# Reading mutations in a minibinder for a bacterial methyltransferase

The target is a bacterial methylated-DNA--protein-cysteine methyltransferase.

Target sequence: MSSIFQSIHKLVAKIPPGRVATYGQIAAMLGVPGGARTVGWAMHGLPEGSEVPWHRVVGAGGLVRLPEFEGKAVQVILLRQEDVEVDGRGRIDLERFQWTAE

Starting minibinder sequence: SLDQFLKEFYELVKKAPESYRKFMRTILRQLKIKEKNGHEFTEPQKKIFEKLKEMVANEEGVTYEEFVNLLEDFVKEVERLRQ

A model of the two together, with the target as the first chain:
């Protein structure tokens, strides 16, 4: 696992319950070469059972973008358990829910 | 709420039955997080938590029907207690 993947996982682990971050946001905060795509690969590479809150990382505009129906459904359920509102199209209001890390 | 979380998984497993083992593991993981954070489980929640620990520990021997029946029994028990 590359050190940049480890850095991405550590940053994502800091996202608090009830907040989300976009792949692009994570990439920008770390200056990741390859941008949001590299963040996506790092998330896909998480080991099964990881405590990293992958469900709190969403697509541009607040869209839950997992390709598989069941993965998308699980992410929505997990977010709603944290009181993050997700509409019927899988979209989250980033003005309300986006993580504002300092 | 945790009851709503489990009810939503009950509906999801019926729509994607081939993924039921993944759902078992996901639910158990969330229940363990709740336990670690000091959540006070209701009696139906305790029952499903204990059964899920057993099922995931021996998931190769667990059928879709056994798992979906566990979730259904939970949903029915919760509805009975809320009347």
């Amino acid at each position: 696992m590359s050190s940049i993947f480890q850095s991405i996982h550590k940053l994502v682990a800091k996202i608090p319950p009830g907040r989300v971050a976009t792949y692009g946001q994570i990439a920008a905060m770390l200056g990741v070469p390859g941008g949001a795509r590299t963040v996506g690969w790092a998330m896909h590479g998480l080991p099964e059972g990881s405590e990293v809150p992958w469900h709190r990382v969403v697509g541009a505009g607040g869209l839950v973008r997992l390709p598989e129906f069941e993965g998308k459904a699980v992410q929505v359920i997990l977010l709603r358990q944290e009181d993050v509102e997700v509409d019927g199209r899988g979209r989250i209001d980033l003005e309300r829910f986006q993580w504002t890390a300092e | 709420s945790l009851d709503q979380f489990l009810k939503e998984f009950y509906e999801l497993v019926k729509k994607a039955p081939e993924s039921y083992r993944k759902f078992m593991r996901t639910i158990l993981r969330q229940l363990k997080i709740k336990e670690k954070n000091g959540h006070e489980f209701t009696e139906p929640q305790k029952k499903i938590f204990e059964k899920l620990k057993e099922m995931v520990a021996n998931e190769e021997g667990v059928t879709y029907e056994e798992f979906v029946n566990l979730l259904e029994d939970f949903v029915k028990e919760v509805e009975r207690l809320r009347q």

All structures and outcomes here come from computation, not from laboratory measurement.

## 1. F9->L

How is F9->L expected to bind compared with the parent sequence, meaning the best design so far, here the starting one?

Binding is likely impaired. In the binder's first helix, F9 rests against target V74 and I77, whereas the leucine variant cannot be placed reliably on the target. Leucine is still hydrophobic but smaller, which suggests that this patch needs the reach or flat shape of the phenyl ring. F9 stays.

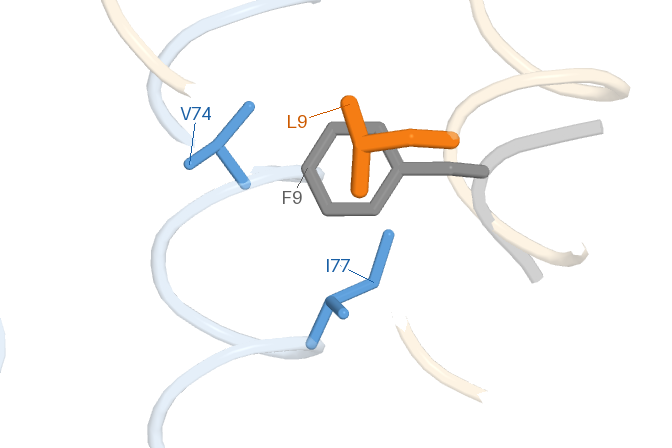
F9->L beside target V74 and I77, with the old side chain in gray, the new one in orange and target residues in blue. Each close-up shows one of several predicted models, with close polar atoms joined by dashes; the text counts only contacts that most of the models share.

## 2. F5->H and E8->M

With F5->H and E8->M, does the binder become less sticky toward the target?

Yes, it is predicted to be far less sticky. Binder F5 lies against target I77 and Q81, and binder E8 also meets I77. After the mutations, no dependable binding arrangement emerges. The more polar histidine may cover I77 poorly, but its effect cannot be separated from that of methionine. Neither mutation is kept.

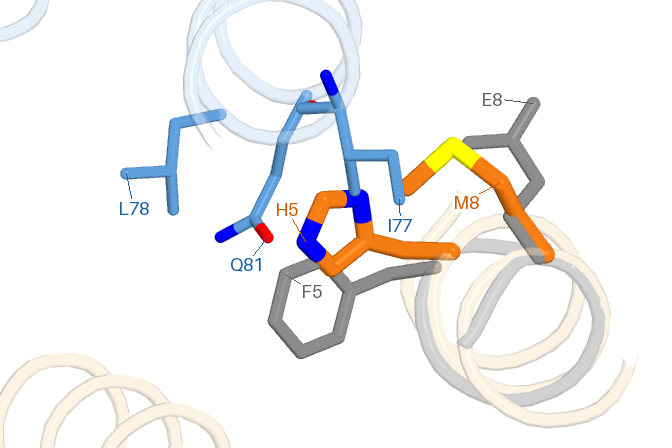
F5->H and E8->M laid onto the parent's pose, with target I77, L78 and Q81.

## 3. K34->A

Is there any binding penalty from K34->A?

Yes, a penalty is predicted. K34, in the binder's second helix, only grazes target Q81, yet the alanine variant has no trustworthy position on the target. A long side chain may be useful at this edge, though so light a contact does not really explain the loss. The parent sequence keeps K34.

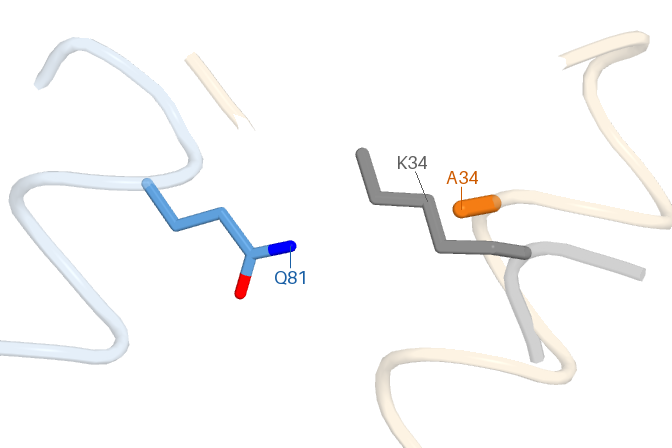
K34->A next to target Q81.

## 4. F5->N and E8->Y

What do F5->N and E8->Y do to binding?

They are predicted to impair it severely. In the parent sequence, both binder residues touch target I77, and F5 also reaches target Q81. The variant's placement is too uncertain to assign contacts. Small, polar asparagine is probably a poor substitute for a ring lying on isoleucine, although the bulky tyrosine could share the blame. Both are dropped.

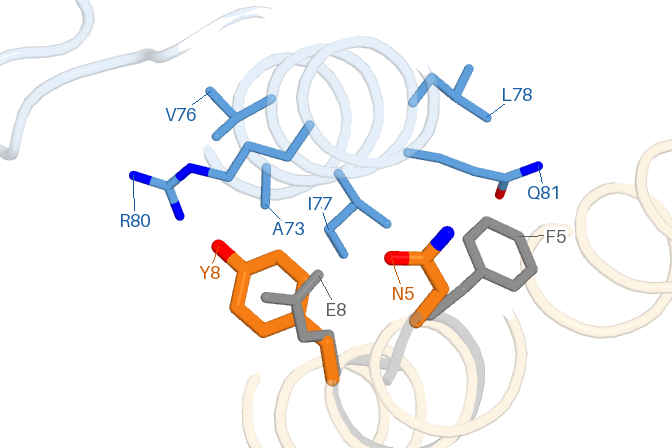
F5->N and E8->Y laid onto the parent's pose, with target A73, V76, I77, L78, R80 and Q81.

## 5. Q30->V

Relative to the parent sequence, is the Q30->V variant a tighter or a looser binder?

Looser, according to the prediction. Q30 in the binder's second helix leans on target L78, and with valine there is no clear bound arrangement. A hydrophobic partner might seem ideal for leucine, but valine is shorter than glutamine and branches next to the backbone, so it may lose reach or strain the helix. Q30 remains.

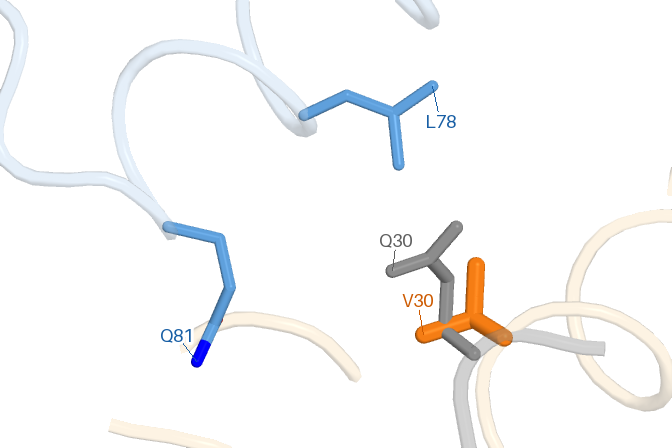
Q30->V near target L78 and Q81.

## 6. F9->W and R29->N

What binding outcome is expected from F9->W with R29->N?

Binding is likely weaker than for the parent sequence. Binder F9 covers target V74 and I77, while binder R29 lies against G49 in a target loop. Neither replacement can be located with confidence. Tryptophan may be too large where leucine seems too small, or asparagine may be too short for the loop. The pair is set aside.

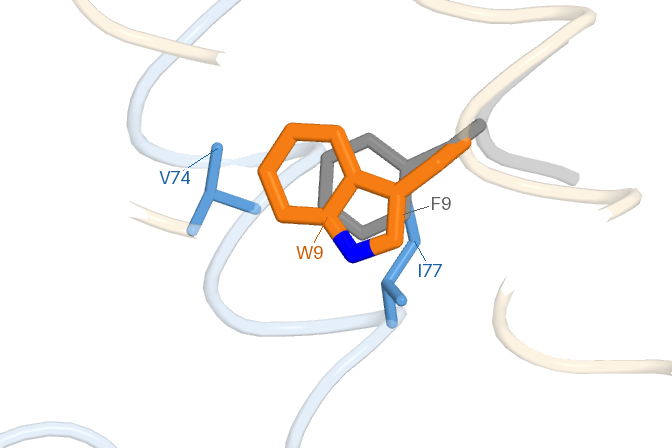
F9->W with target V74 and I77.

## 7. E8->M and A16->L

Do E8->M and A16->L make the binder less sticky?

Yes, much less sticky in the prediction. Binder E8 contacts target I77, and A16, in a binder loop, just brushes target E70. The variant finds no convincing fit. Both mutations add hydrophobic character, and leucine could crowd the charged E70, but neither is tested alone. The parent sequence is unchanged.

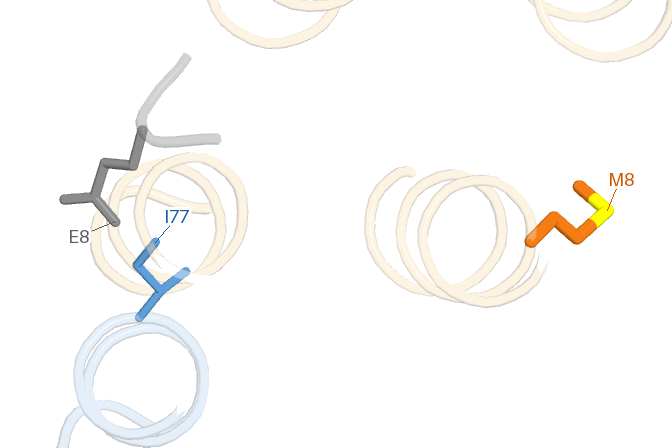
E8->M laid onto the parent's pose, beside target I77.

## 8. L12->M

Does L12->M carry a binding penalty?

Yes, it carries a computed penalty. L12, in the binder's first helix, nestles against target F69 and A73, while the methionine variant's binding geometry is uncertain. The two side chains are similar in size and both hydrophobic, so the likely difference is shape: branched leucine may fill this spot better than a flexible, unbranched chain. L12 is retained.

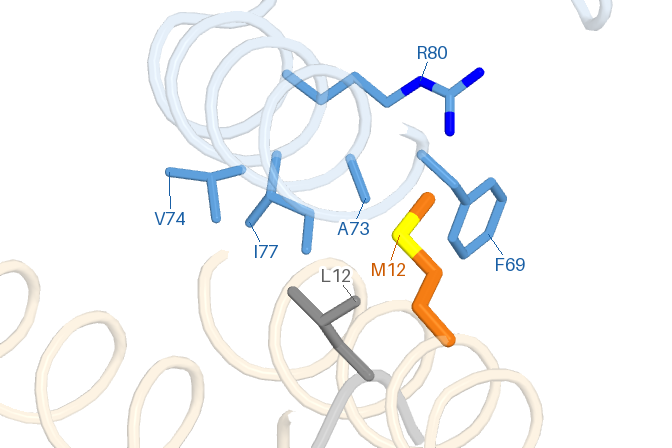
L12->M among target F69, A73, V74, I77 and R80.

## 9. E8->Y and K15->F

How do E8->Y and K15->F affect binding?

They greatly impair predicted binding. Binder E8 sits against target I77, and binder K15 against target F69, but the new rings have no reliable placement. Lysine can lay its long hydrocarbon stem along an aromatic face, and another ring need not fit there. Tyrosine at position 8 also appears in variant 4, so either mutation could be responsible. Neither goes forward.

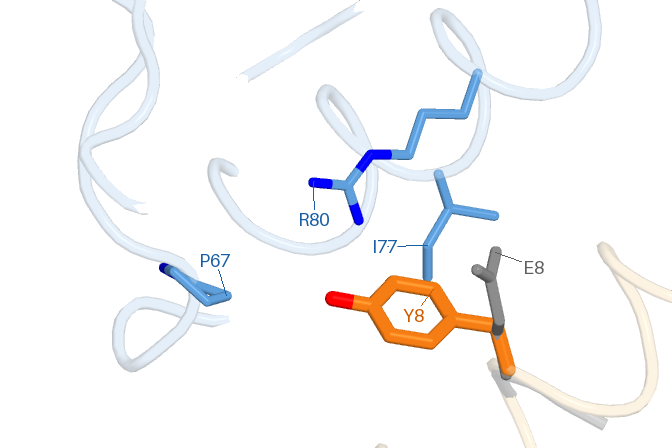
E8->Y with target P67, I77 and R80.

## 10. T26->R and Q30->L

Is the variant with T26->R and Q30->L tighter or looser than the parent sequence?

It is predicted to be far looser. Binder T26 makes only glancing contact with target V74, and binder Q30 meets target L78. The mutated binder cannot be positioned with any certainty. Arginine may force bulk and charge against the hydrophobic V74, while leucine's share of the loss is unknown. T26 and Q30 both stay.

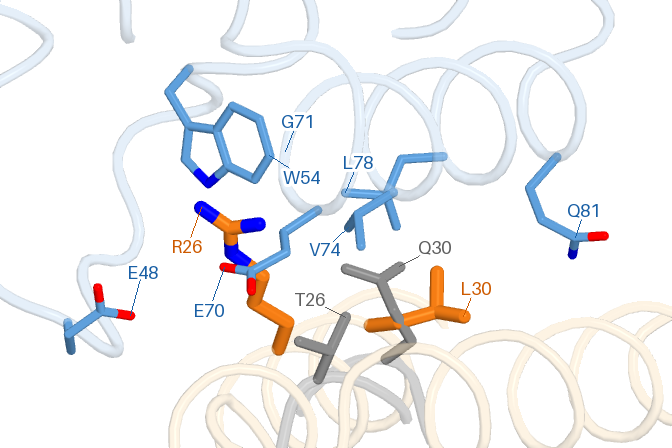
T26->R and Q30->L with target E48, W54, E70, G71, V74, L78 and Q81.

## 11. K34->H

What is the expected result of K34->H relative to the parent sequence?

Binding is likely impaired. The faint contact between binder K34 and target Q81 gives way to an uncertain complex. Histidine, like alanine, is shorter than lysine and lacks its dependable positive charge, so length or charge may matter, but the contacts do not settle the point. K34 is kept.

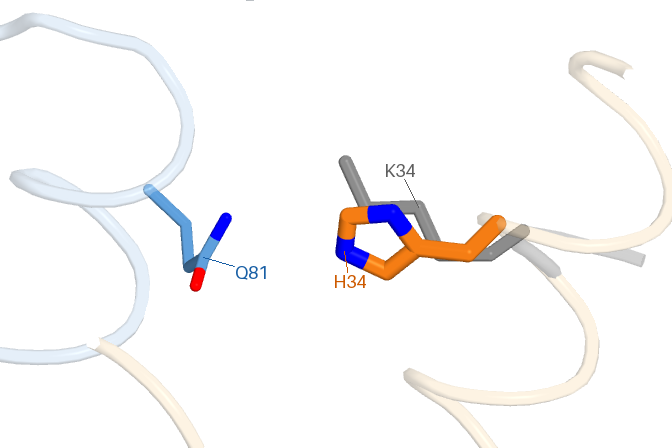
K34->H beside target Q81.

## 12. E8->D

With E8->D, does the binder become less sticky toward the target?

No, it is predicted to become stickier. Binder position 8 touches target I77 both before and after, so the contacts alone do not explain the gain. Aspartate keeps the negative charge on a chain one carbon shorter and may sit more neatly beside I77. That would agree with the poor showing of variants carrying the larger, uncharged methionine or tyrosine, though all of those have a second mutation. D8 enters the parent sequence.

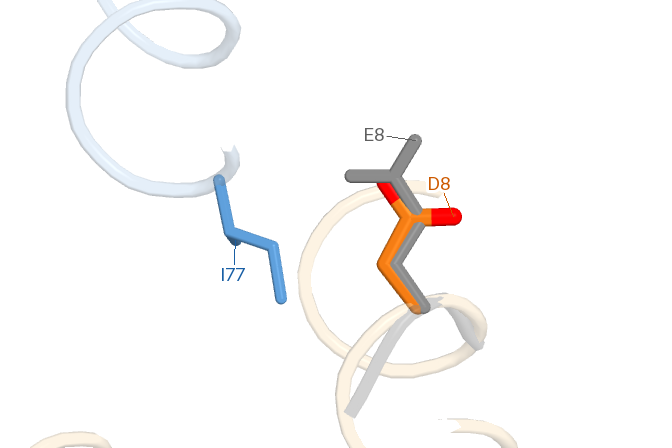
E8->D next to target I77.

## 13. K36->R and I48->F

Any binding penalty from K36->R with I48->F?

None; the prediction is a bonus. Binder K36 has no lasting contact with the target, whereas R36 forms a salt bridge from the second helix to target loop residue E51. Arginine's long reach and broad charged tip suit a carboxylate, making this a plausible source of the gain. Binder position 48, in the third helix, makes no consistent target contact with either side chain, but could help indirectly. Both mutations join D8 in the parent sequence.

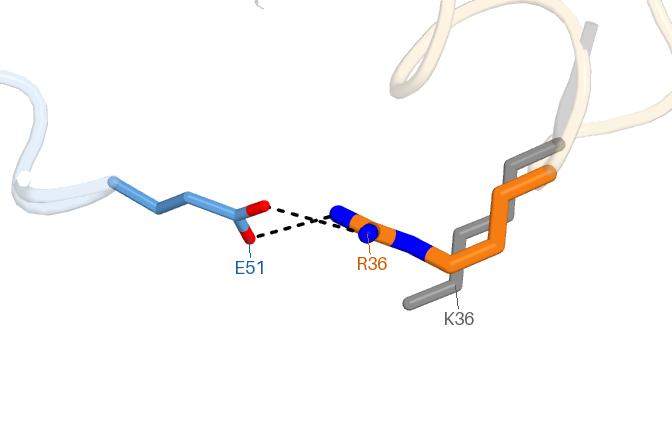
K36->R with target E51.

## 14. F5->L and L12->M

What do F5->L and L12->M do to the binder's hold on the target?

They are expected to weaken it sharply. In the current parent sequence, binder F5 spans target I77, L78 and Q81, and binder L12 meets target F69, A73 and I77. The variant has no well-defined bound position. L12->M alone is unfavorable on an earlier parent, and the larger drop here suggests that losing the F5 ring adds to the damage. Neither is adopted.

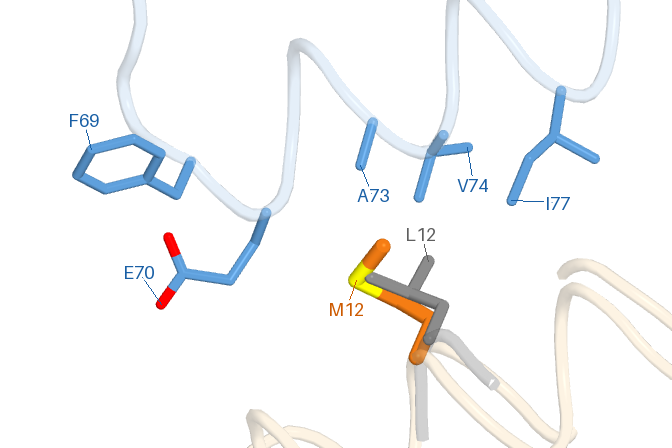
L12->M among target F69, E70, A73, V74 and I77.

## 15. R29->L and R82->K

Do R29->L and R82->K give a tighter or a looser binder than the parent sequence?

Tighter, as modelled. Binder L29 lies against target G49, just as R29 does. Glycine leaves its backbone exposed and offers no charged partner, so a compact nonpolar side chain may suit it better. Binder position 82, in the fourth helix, has no persistent target contact before or after. Elsewhere, binder E18 no longer sits close to target E70, which may relieve repulsion between their negative charges. The mutations are not tested separately, and both are carried forward.

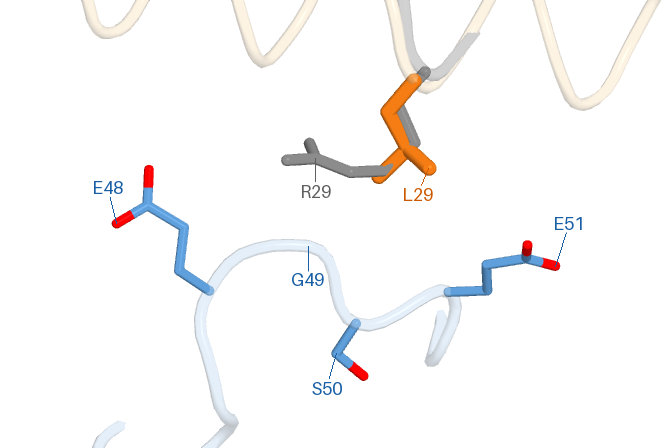
R29->L beside target E48, G49, S50 and E51.

## 16. F23->H

How is F23->H expected to compare with the parent sequence?

It likely binds less well. F23, in the binder's second helix, rests on target E70 and V74. Histidine keeps the contact with E70 but loses V74, and a new hydrogen bond from binder S19 to target E70 does not make up the difference. Hydrophobic coverage of V74 appears to be the more valuable interaction. F23 stays.

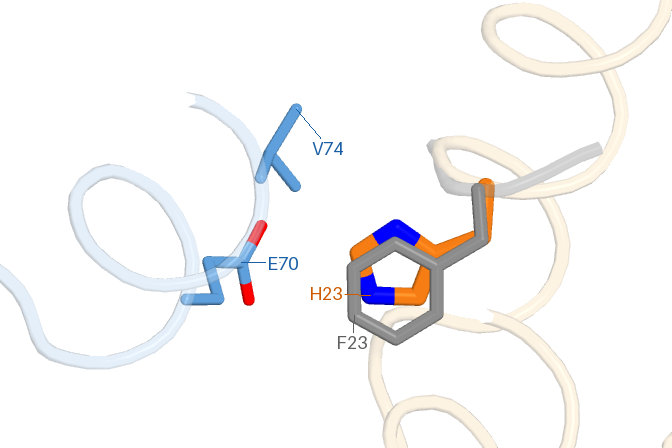
F23->H with target E70 and V74.

## 17. F5->N and I33->H

Is the binder less sticky with F5->N and I33->H?

Yes, its computed stickiness falls steeply. Binder F5 covers target I77, L78 and Q81, and binder I33 presses against target E51. With both replaced, no credible arrangement on the target appears. The result matches the other variants that remove F5, pointing to the lost ring, although histidine at position 33 may also contribute. Both mutations are discarded.

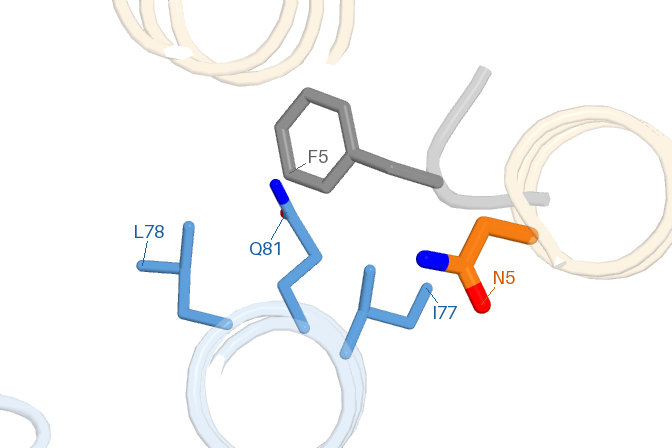
F5->N near target I77, L78 and Q81.

## 18. F23->A and K34->Y

Is there a binding penalty from F23->A with K34->Y?

Yes, a large one is predicted. Binder F23 contacts target E70 and V74, but A23 keeps no stable hold on the target, and binder L12 also loses touch with target F69. Binder K34 rests against target Q81 in this parent sequence; Y34 preserves that contact and adds a hydrogen bond to it. Given the result for F23->H, the missing ring is the likelier cause, though tyrosine's own effect is not isolated. Neither mutation is kept.

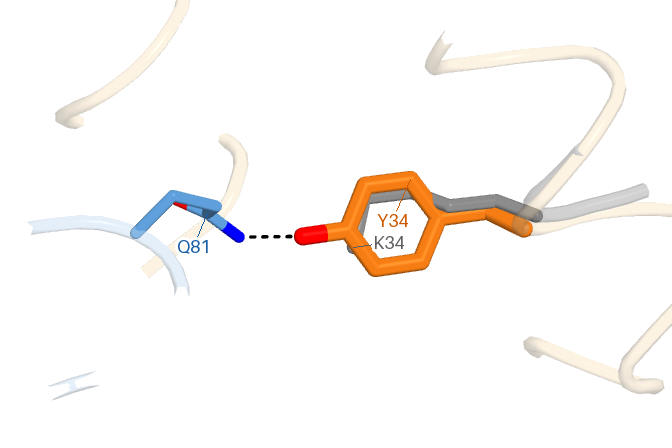
K34->Y beside target Q81.

## The resulting design and what the target favors

The best design overall is variant 15, which carries E8->D, R29->L, K36->R, I48->F and R82->K. It is predicted to bind far better than the starting sequence, and its interface is modelled with confidence.

Final sequence: SLDQFLKDFYELVKKAPESYRKFMRTILLQLKIKERNGHEFTEPQKKFFEKLKEMVANEEGVTYEEFVNLLEDFVKEVERLKQ

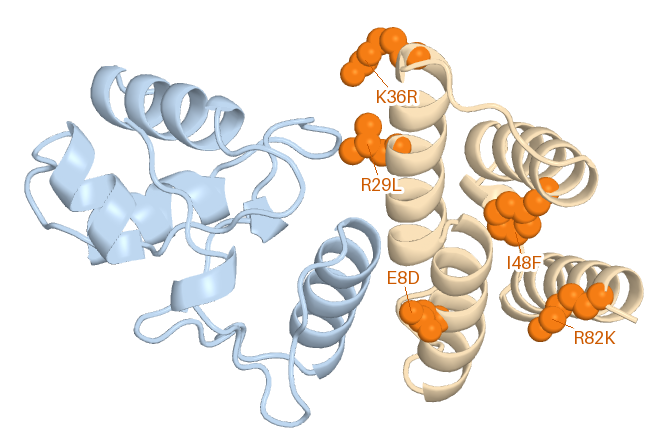
The whole final complex, with the target in pale blue, the binder in pale orange and side chains that differ from the start as orange spheres.

The predictions favor closely fitted hydrophobic side chains over the target's helical surface from F69 to Q81. Binder F5 covers target I77, L78 and Q81, binder F9 covers target V74 and I77, and binder F23 covers target E70 and V74. Phenylalanine fares best among the residues tried at each, while leucine is preferred at binder position 12, against target F69, A73 and I77.

Around this core, the favored binder has a short acidic D8 beside target I77 and longer polar side chains elsewhere: K15 on target F69, Q30 on target L78 and K34 on target Q81. At the target's acidic loop, binder R25 and R36 form salt bridges with target E48 and E51 respectively, while nonpolar binder L29 and I33 rest on target G49 and E51. The support for L29 and R36 comes from paired mutations.

The predictions argue against shrinking the core rings or making them polar, even when a hydrogen bond appears elsewhere, and against shortening binder Q30 or K34. They also disfavor the paired mutations that put bulkier or greasier residues at binder positions 8, 15, 16 and 26. This target appears to reward a precise hydrophobic fit on its helix and complementary charge at its loop more than added hydrophobicity alone.